The target is a lipocalin-like domain-containing protein from Bacteroidaceae. Its site is a largely hydrophobic surface of strands and loops, with a few acidic and polar side chains.

Target sequence: MKKNLFFYVFAVLCTMPFFTSCSDDDDPVETVSAADSVIGDYQGNLSIALVTDGVSVPTGDAISQTISVAKAGDNAVDLQITDFTFMEMPIGNIALENCQLTSAGDNTYNFTATSSLAVAGMLEADIDATGTFENGKLNLDLNIDNVSLLGNPVPYTVEVTYEGTKAAN

The starting design is a three-helix minibinder of 63 residues: SPQEASILKHYAQLSPGQKRMMRKMIRLLASVDRKLKPKSRNKRALRAFARFVQILERAAAAN

Backbone model:
Amino acid sequence: MKKNLFFYVFAVLCTMPFFTSCSDDDDPVETVSAADSVIGDYQGNLSIALVTDGVSVPTGDAISQTISVAKAGDNAVDLQITDFTFMEMPIGNIALENCQLTSAGDNTYNFTATSSLAVAGMLEADIDATGTFENGKLNLDLNIDNVSLLGNPVPYTVEVTYEGTKAAN
Amino acid sequence: SPQEASILKHYAQLSPGQKRMMRKMIRLLASVDRKLKPKSRNKRALRAFARFVQILERAAAAN
């Protein structure tokens, strides 16, 4: 009898951490940062052109593209362009890290970023990005320069234009 | 030439899939070059690149 009461009390204490009743950390609303306003997955279209001497030649039709936007800080985001393919060459993922957001008013944020790409002994280039988040839309321009192919300079700039909308869910 | 030999060596080291992708890229670049008449400022760089593309086109035709 005494040991059974002891176990019951002990079991009750161990189930008191059913603590769900004491958890008030379910607050749905945080202080909204610039980054919190723009994070999510964007669905959109990507267009690629080759440029020299101010003349632009499109390389094909617009391509469906998802861009993932993750929080890097209160005023910074990371962008990932997944499974980027250029002229049927699988480039892989393009990462734009620590993109600092600058407010342009009316839920509008601007950013710039730099990155690079390399395809195993075939292609190397530098990436300069300029982007805008506005009311659930992402506009992103990539300027791909200093392109080399098999170690040989390519005298063209590659311009990429993206327009996407944040996925509702 | 030593430069041509280096280009051909790099091309030969590509996988069959990479060679297929390179051929498509070469065709696009050659097509763009024909549409974009070179201006005097960049004629040397564009000519050097056109020679590079021609070397690769010959290599691709042989393989």

The binder's first helix meets target Leu150 and Asn152. Its second runs from target Met122, past Met87 and Met89, to the strand residues Val55 and Val57, and its third lies along the target loop from Leu149 to Tyr156. Each step edits the running best, and residues are the binder's unless marked as the target's. All structures and outcomes come from comparing computed models, with nothing measured.

With methionine in place of Ile7, affinity for the target is predicted to decrease. In the first helix, isoleucine rests on target Asn152, and the longer, more flexible methionine also reaches target Leu150. Meanwhile Leu14, Phe49 and Phe52 each lose a hydrophobic contact, which may outweigh the additions. The starting design remains the running best.

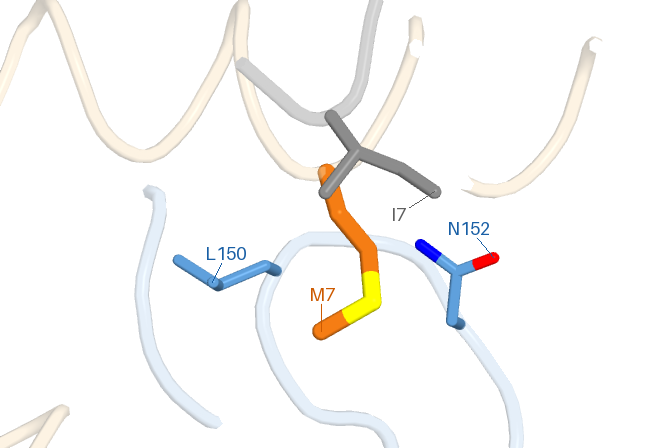
Methionine (orange) in place of Ile7 (gray), with target Leu150 and Asn152 in blue. Only one of the repeated predictions is pictured each time, with dashes for its possible hydrogen bonds; the text follows the consensus of the predictions, so the two can differ.

The forecast for valine in place of Leu14 and tyrosine in place of Phe49 is a large affinity loss. Leu14, in a loop, touches target Met122 and Leu150, while Phe49 in the third helix covers target Val154, Pro155 and Tyr156. The edited binder cannot be placed reliably. A shortened side chain or a buried hydroxyl could be responsible, and neither edit is kept.

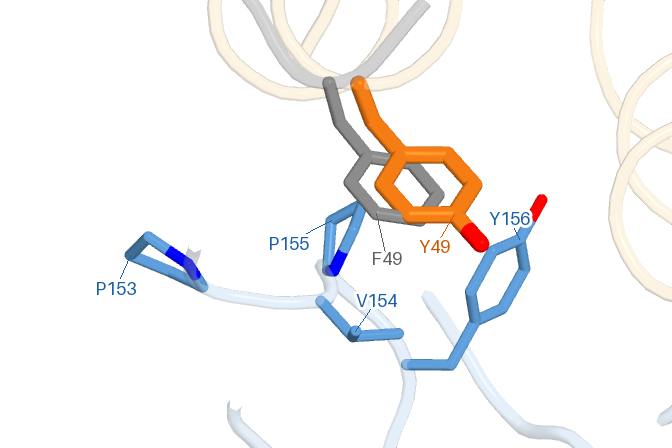
Tyrosine in place of Phe49, with target Pro153, Val154, Pro155 and Tyr156.

Relative to the running best, lysine in place of Leu8 makes the predicted interaction stronger. Neither side chain at this first-helix position holds a lasting contact with the target, and Phe52 and Leu56 ease away from target Leu150, so the contacts do not explain the gain. Lysine may simply suit an exposed position better. Lys8 is carried forward.

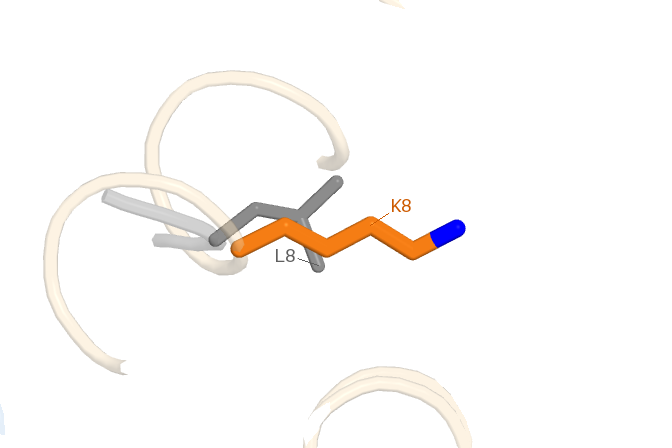
Lysine in place of Leu8, with no target residue near enough to draw.

With isoleucine in place of Phe52 and tyrosine in place of Leu56, affinity is expected to fall sharply. Both sit in the third helix. Ile52 keeps target Asn152 but gives up target Leu149. Tyr56 gains packing and hydrogen bonds to the target's Leu149 backbone and Asn152, yet Lys35, Leu36 and Leu46 lose contacts farther away. Local gains may come at the expense of the overall fit, and the pair is dropped.

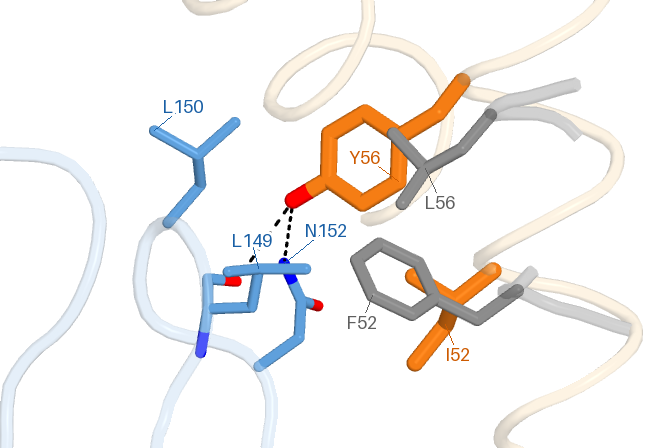
Tyrosine in place of Leu56 and isoleucine in place of Phe52, with target Leu149, Leu150 and Asn152.

For glutamate in place of Gln3 and phenylalanine in place of Ile7, the forecast is an affinity gain. Ile7 only grazes target Asn152 in the running best, whereas the ring lies against both target Leu150 and Asn152. Nearby, Ser6 gains a hydrogen bond to target Asn152 and Tyr11 meets target Leu150. Glu3 hardly reaches the target, so the ring is the likelier contributor, though the step does not separate them. Both edits are kept.

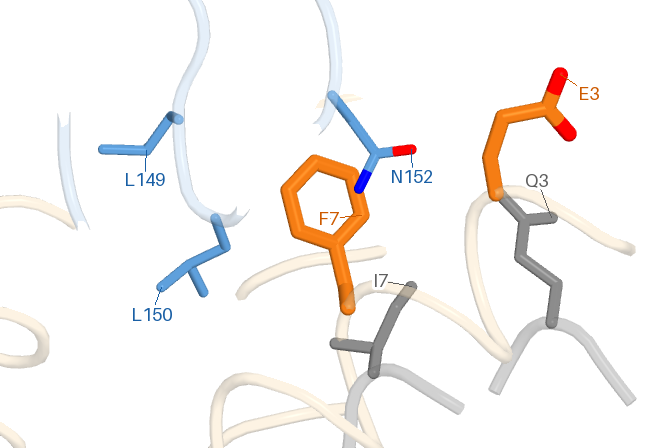
Phenylalanine in place of Ile7 and glutamate in place of Gln3, with target Leu149, Leu150 and Asn152.

Compared with the running best, tyrosine in place of Leu36 and leucine in place of Ala48 make the modelled interaction much weaker. Leu36, in the second helix, fits against target Thr52, Val55 and Val57, and tyrosine retains only the valines. Position 48 stays marginal. The binder shifts and the first helix loses its newly gained contacts, suggesting that the added bulk fits poorly. Neither edit is retained.

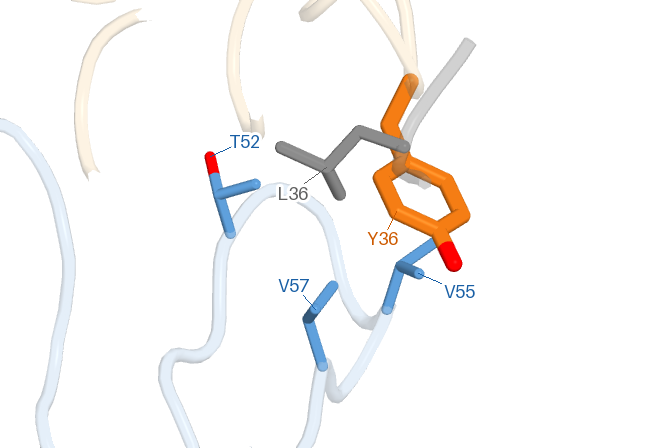
Tyrosine in place of Leu36, with target Thr52, Val55 and Val57.

With tyrosine in place of Asp33 and leucine in place of Ser40, affinity is predicted to increase. Position 33 has no consistent target contact before or after. In the loop following the second helix, serine just brushes target Val55, while leucine settles against target Asp53 and Val55. This plausibly extends the hydrophobic interface, although an indirect effect of Tyr33 remains possible. Both join the running best.

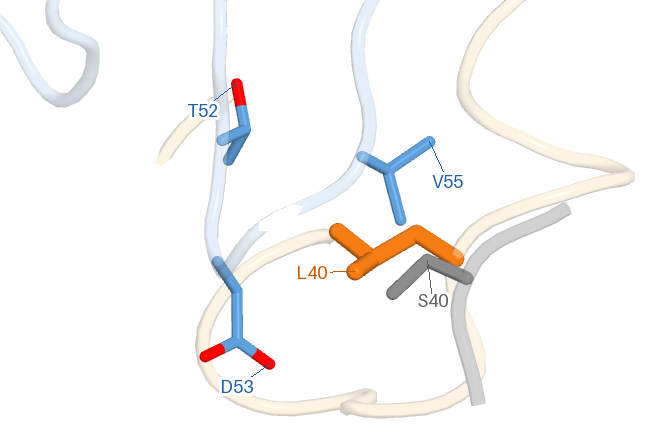
Leucine in place of Ser40, with target Thr52, Asp53 and Val55.

The forecast for isoleucine in place of Met21 is little change in affinity. This second-helix position trades target Pro90 for target Met89 and Met122, while Leu14 loses that same Met122. One set of hydrophobic contacts seems about as useful as the other, and Met21 stays.

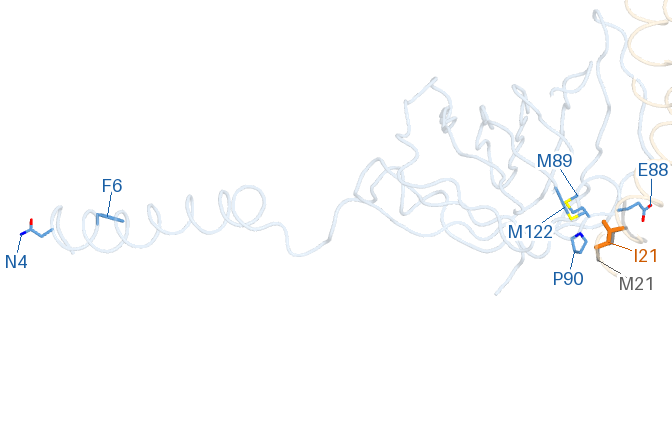
Isoleucine in place of Met21, with target Glu88, Met89, Pro90 and Met122.

Against the running best, tyrosine in place of Gln18 and arginine in place of Asn42 weaken the predicted interaction. Position 18, in the second helix, touches target Met122 either way. The loop residue Asn42 hydrogen-bonds to target Asp53, and arginine substitutes a salt bridge. The ring finds no new partner, but either edit could carry the cost, and both are set aside.

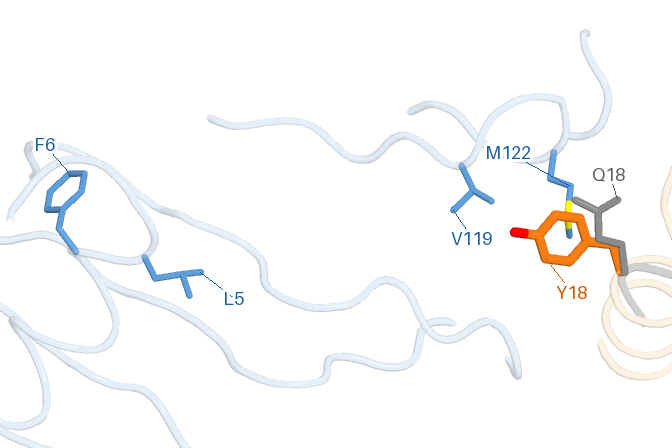
Tyrosine in place of Gln18, with target Leu5, Phe6, Val119 and Met122.

With tyrosine in place of Phe7, affinity is expected to stay put. Both rings lie against target Leu150 and Asn152, and the hydroxyl adds no hydrogen bond to the target. The shared ring appears to supply the useful packing. Phe7 remains.

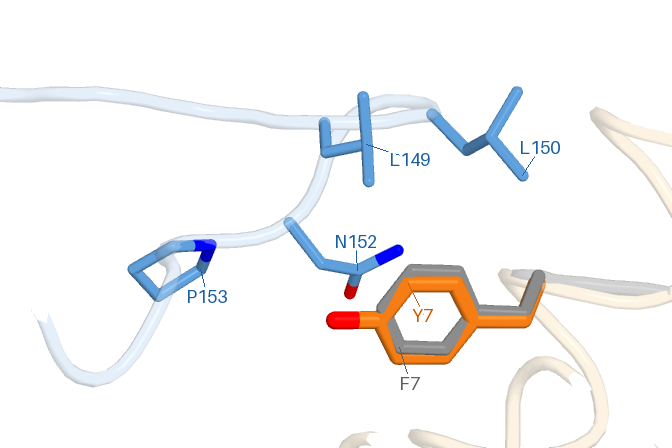
Tyrosine in place of Phe7, with target Leu149, Leu150, Asn152 and Pro153.

For phenylalanine in place of Leu28, the prediction is an affinity loss. Midway along the second helix, both residues meet target Thr59 and Met87. Phe52 loses target Leu149, but it does so in the previous step without penalty. The contacts leave the result unexplained, though a rigid ring may fit less comfortably here. Leu28 stays.

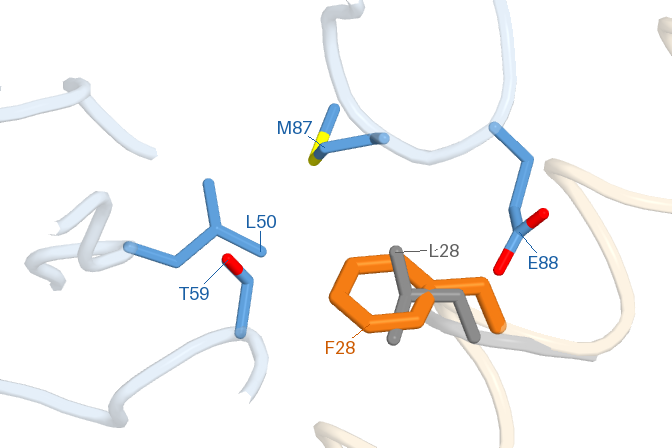
Phenylalanine in place of Leu28, with target Leu50, Thr59, Met87 and Glu88.

Relative to the running best, arginine in place of Asn42, now alone, makes the computed interaction weaker. The hydrogen bond to target Asp53 again becomes a salt bridge, and Leu40 loses touch with that aspartate. Complementary charge apparently does not make up for a long, flexible side chain where a short one already fits. The edit is dropped.

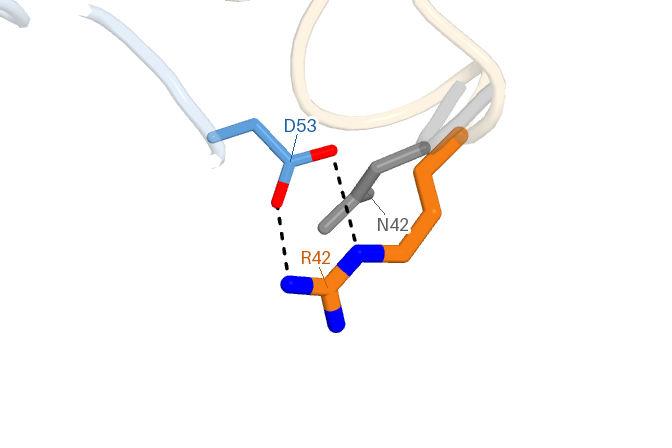
Arginine in place of Asn42, with target Asp53.

With leucine in place of Met25 and aspartate in place of Leu36, predicted affinity drops steeply. Met25, in the second helix, spans target Met87, Met89 and Leu149, and leucine misses the first of these. Asp36 keeps target Val57 but loses target Thr52 and Val55. Between the edits, Leu28, Leu29 and Val32 also shed contacts. Shorter reach and a charge beside valines may both hurt, and neither edit is kept.

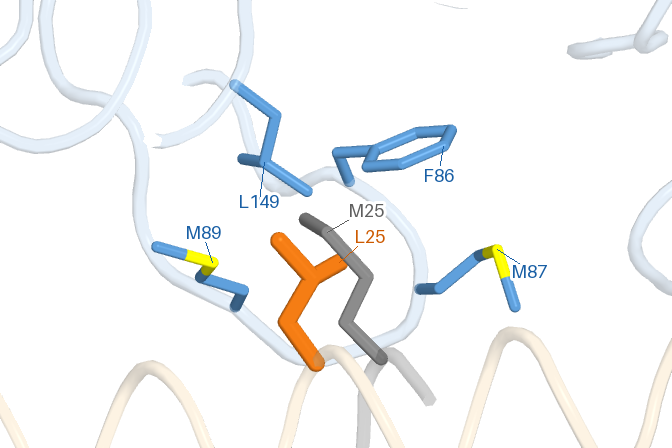
Leucine in place of Met25, with target Phe86, Met87, Met89 and Leu149.

The forecast for glutamate in place of Ala48 and histidine in place of Phe52 is roughly unchanged affinity. Position 48 only skims target Pro155 either way. Histidine holds target Val154 and Pro155 while releasing target Leu149 and Tyr156, suggesting that a smaller, more polar ring can serve here. The running best is unchanged.

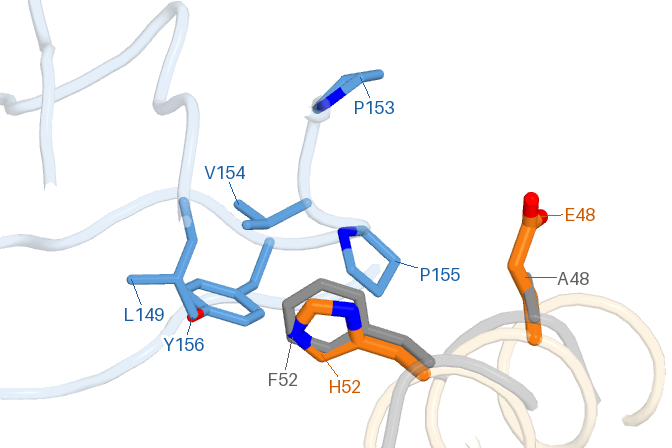
Histidine in place of Phe52 and glutamate in place of Ala48, with target Leu149, Val154, Pro155 and Tyr156.

Compared with the running best, glutamate in place of Ala48 and glutamine in place of Asn63 make the modelled interaction neither stronger nor weaker. Position 48 again stays at the fringe of target Pro155, and the terminal residue has no regular partner in either form. Both seem too peripheral to matter much, and neither edit is adopted.

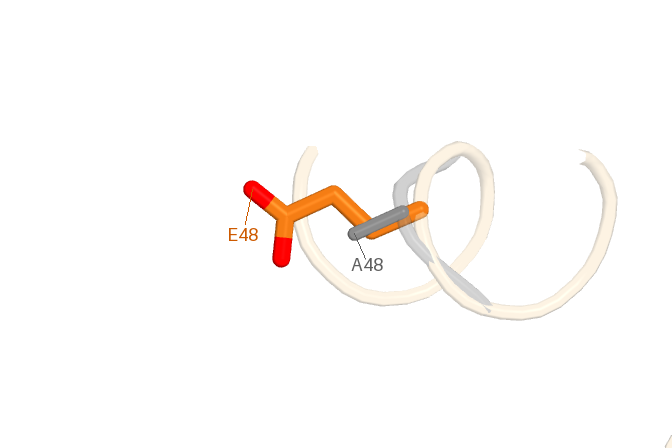
Glutamate in place of Ala48, with no target residue near enough to draw.

With arginine in place of Met25, affinity is expected to decrease greatly. Methionine nestles among target Met87, Met89 and Leu149, whereas the arginine variant has no dependable bound arrangement. The likely cause is a charge forced into a hydrophobic cluster, where it gives up water without gaining a partner. Met25 stays.

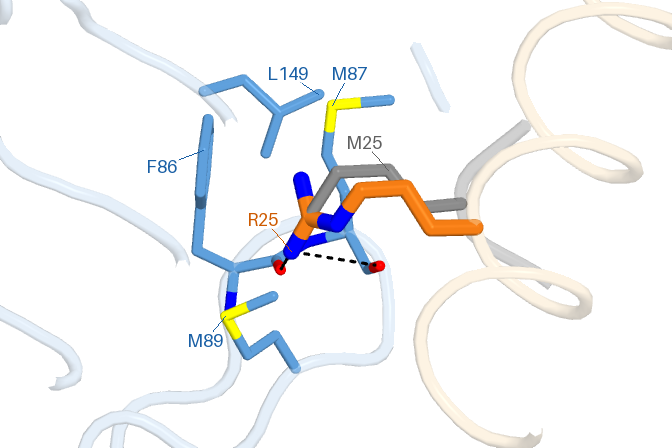
Arginine in place of Met25, with target Phe86, Met87, Met89 and Leu149.

For phenylalanine in place of Met22 and leucine in place of Phe49, the prediction is a large affinity loss. Position 22, in the second helix, still meets target Leu149 and Leu150, and position 49 still meets target Thr52, Pro155 and Tyr156. Only the contact between Phe52 and target Leu149 disappears, which hardly explains so large an effect. Shape may matter at either position, and the pair is discarded.

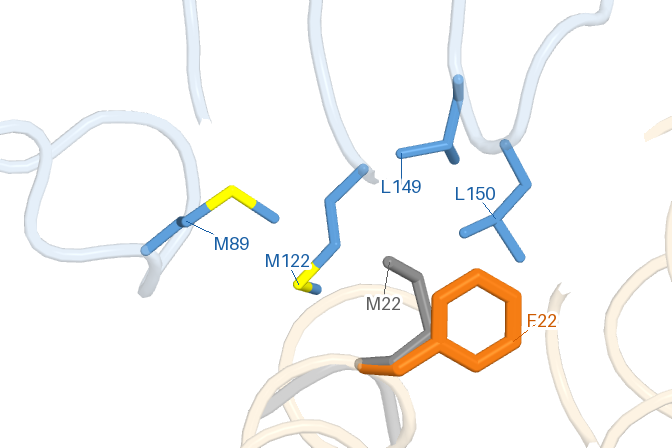
Phenylalanine in place of Met22, with target Met89, Met122, Leu149 and Leu150.

Against the running best, leucine in place of Phe7 and methionine in place of Leu28 leave the predicted interaction about as strong. Leu7 preserves the contacts with target Leu150 and Asn152. Met28 keeps target Thr59 and Met87 and adds target Glu88. These hydrophobic replacements appear acceptable together, but are not carried forward.

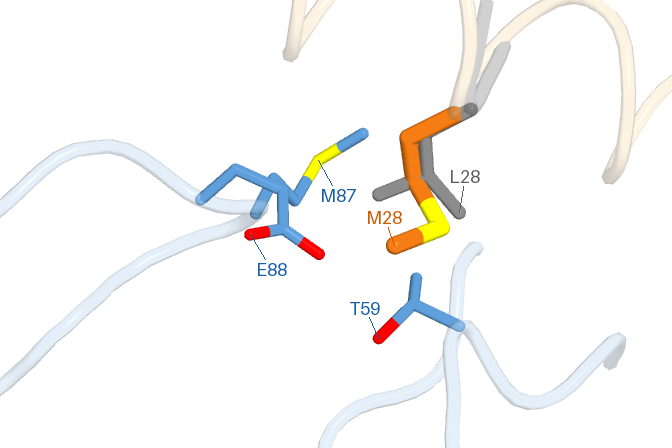
Methionine in place of Leu28, with target Thr59, Met87 and Glu88.

With histidine in place of Asn42, affinity is predicted to decrease. Asparagine lies against target Asp53 and hydrogen-bonds to it, while histidine scarcely touches it. Taken with the arginine result, this suggests that the small amide has a suitable length and geometry for this partner. Asn42 stays.

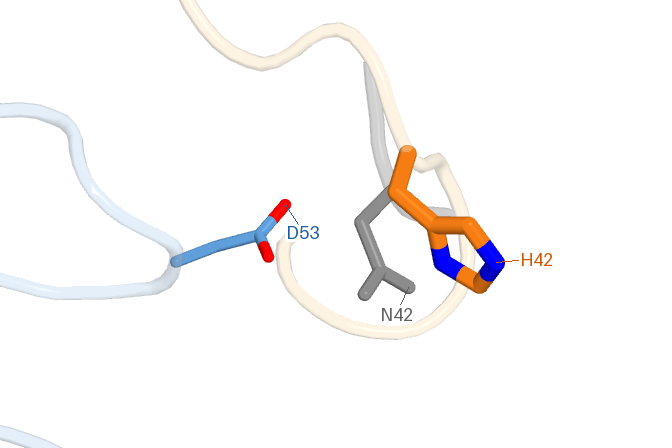
Histidine in place of Asn42, with target Asp53.

The overall best carries Glu3, Phe7, Lys8, Tyr33 and Leu40. Its interface is modelled with confidence, and it is predicted to bind far better than the starting design.

Final sequence: SPEEASFKKHYAQLSPGQKRMMRKMIRLLASVYRKLKPKLRNKRALRAFARFVQILERAAAAN

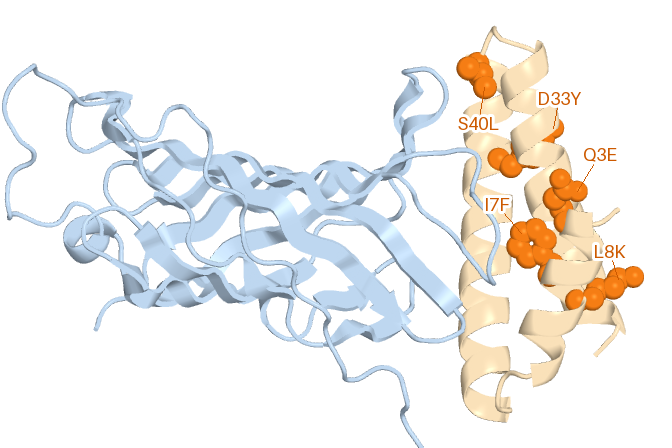
The final complex, with the target pale blue, the binder pale orange and side chains that differ from the start as orange spheres.

The predictions favor a binder with a continuous hydrophobic face on its second helix. Met22 and Met25 cover the target's cluster of Met87, Met89, Leu149 and Leu150, while Leu28, Leu29, Val32 and Leu36 continue toward the target's strands, with Leu40 extending the face. Phe49 and Phe52 cover target Pro155 and Tyr156, and histidine appears tolerable at 52. Beside target Leu150 and Asn152, position 7 accepts phenylalanine, tyrosine or, in a paired edit, leucine. Hydrogen bonds frame this packing: Ser6 to target Asn152, His10 to the backbone of target Leu150, and Asn42 to target Asp53.

The predictions disfavor arginine at 25, phenylalanine at 28, methionine at 7, and arginine or histidine at 42. Leu36 and Phe49 are best preserved, since every step replacing either fares much worse, although always alongside a second edit. What they favor overall is close-fitting nonpolar side chains across the site and a short hydrogen-bonding partner for target Asp53.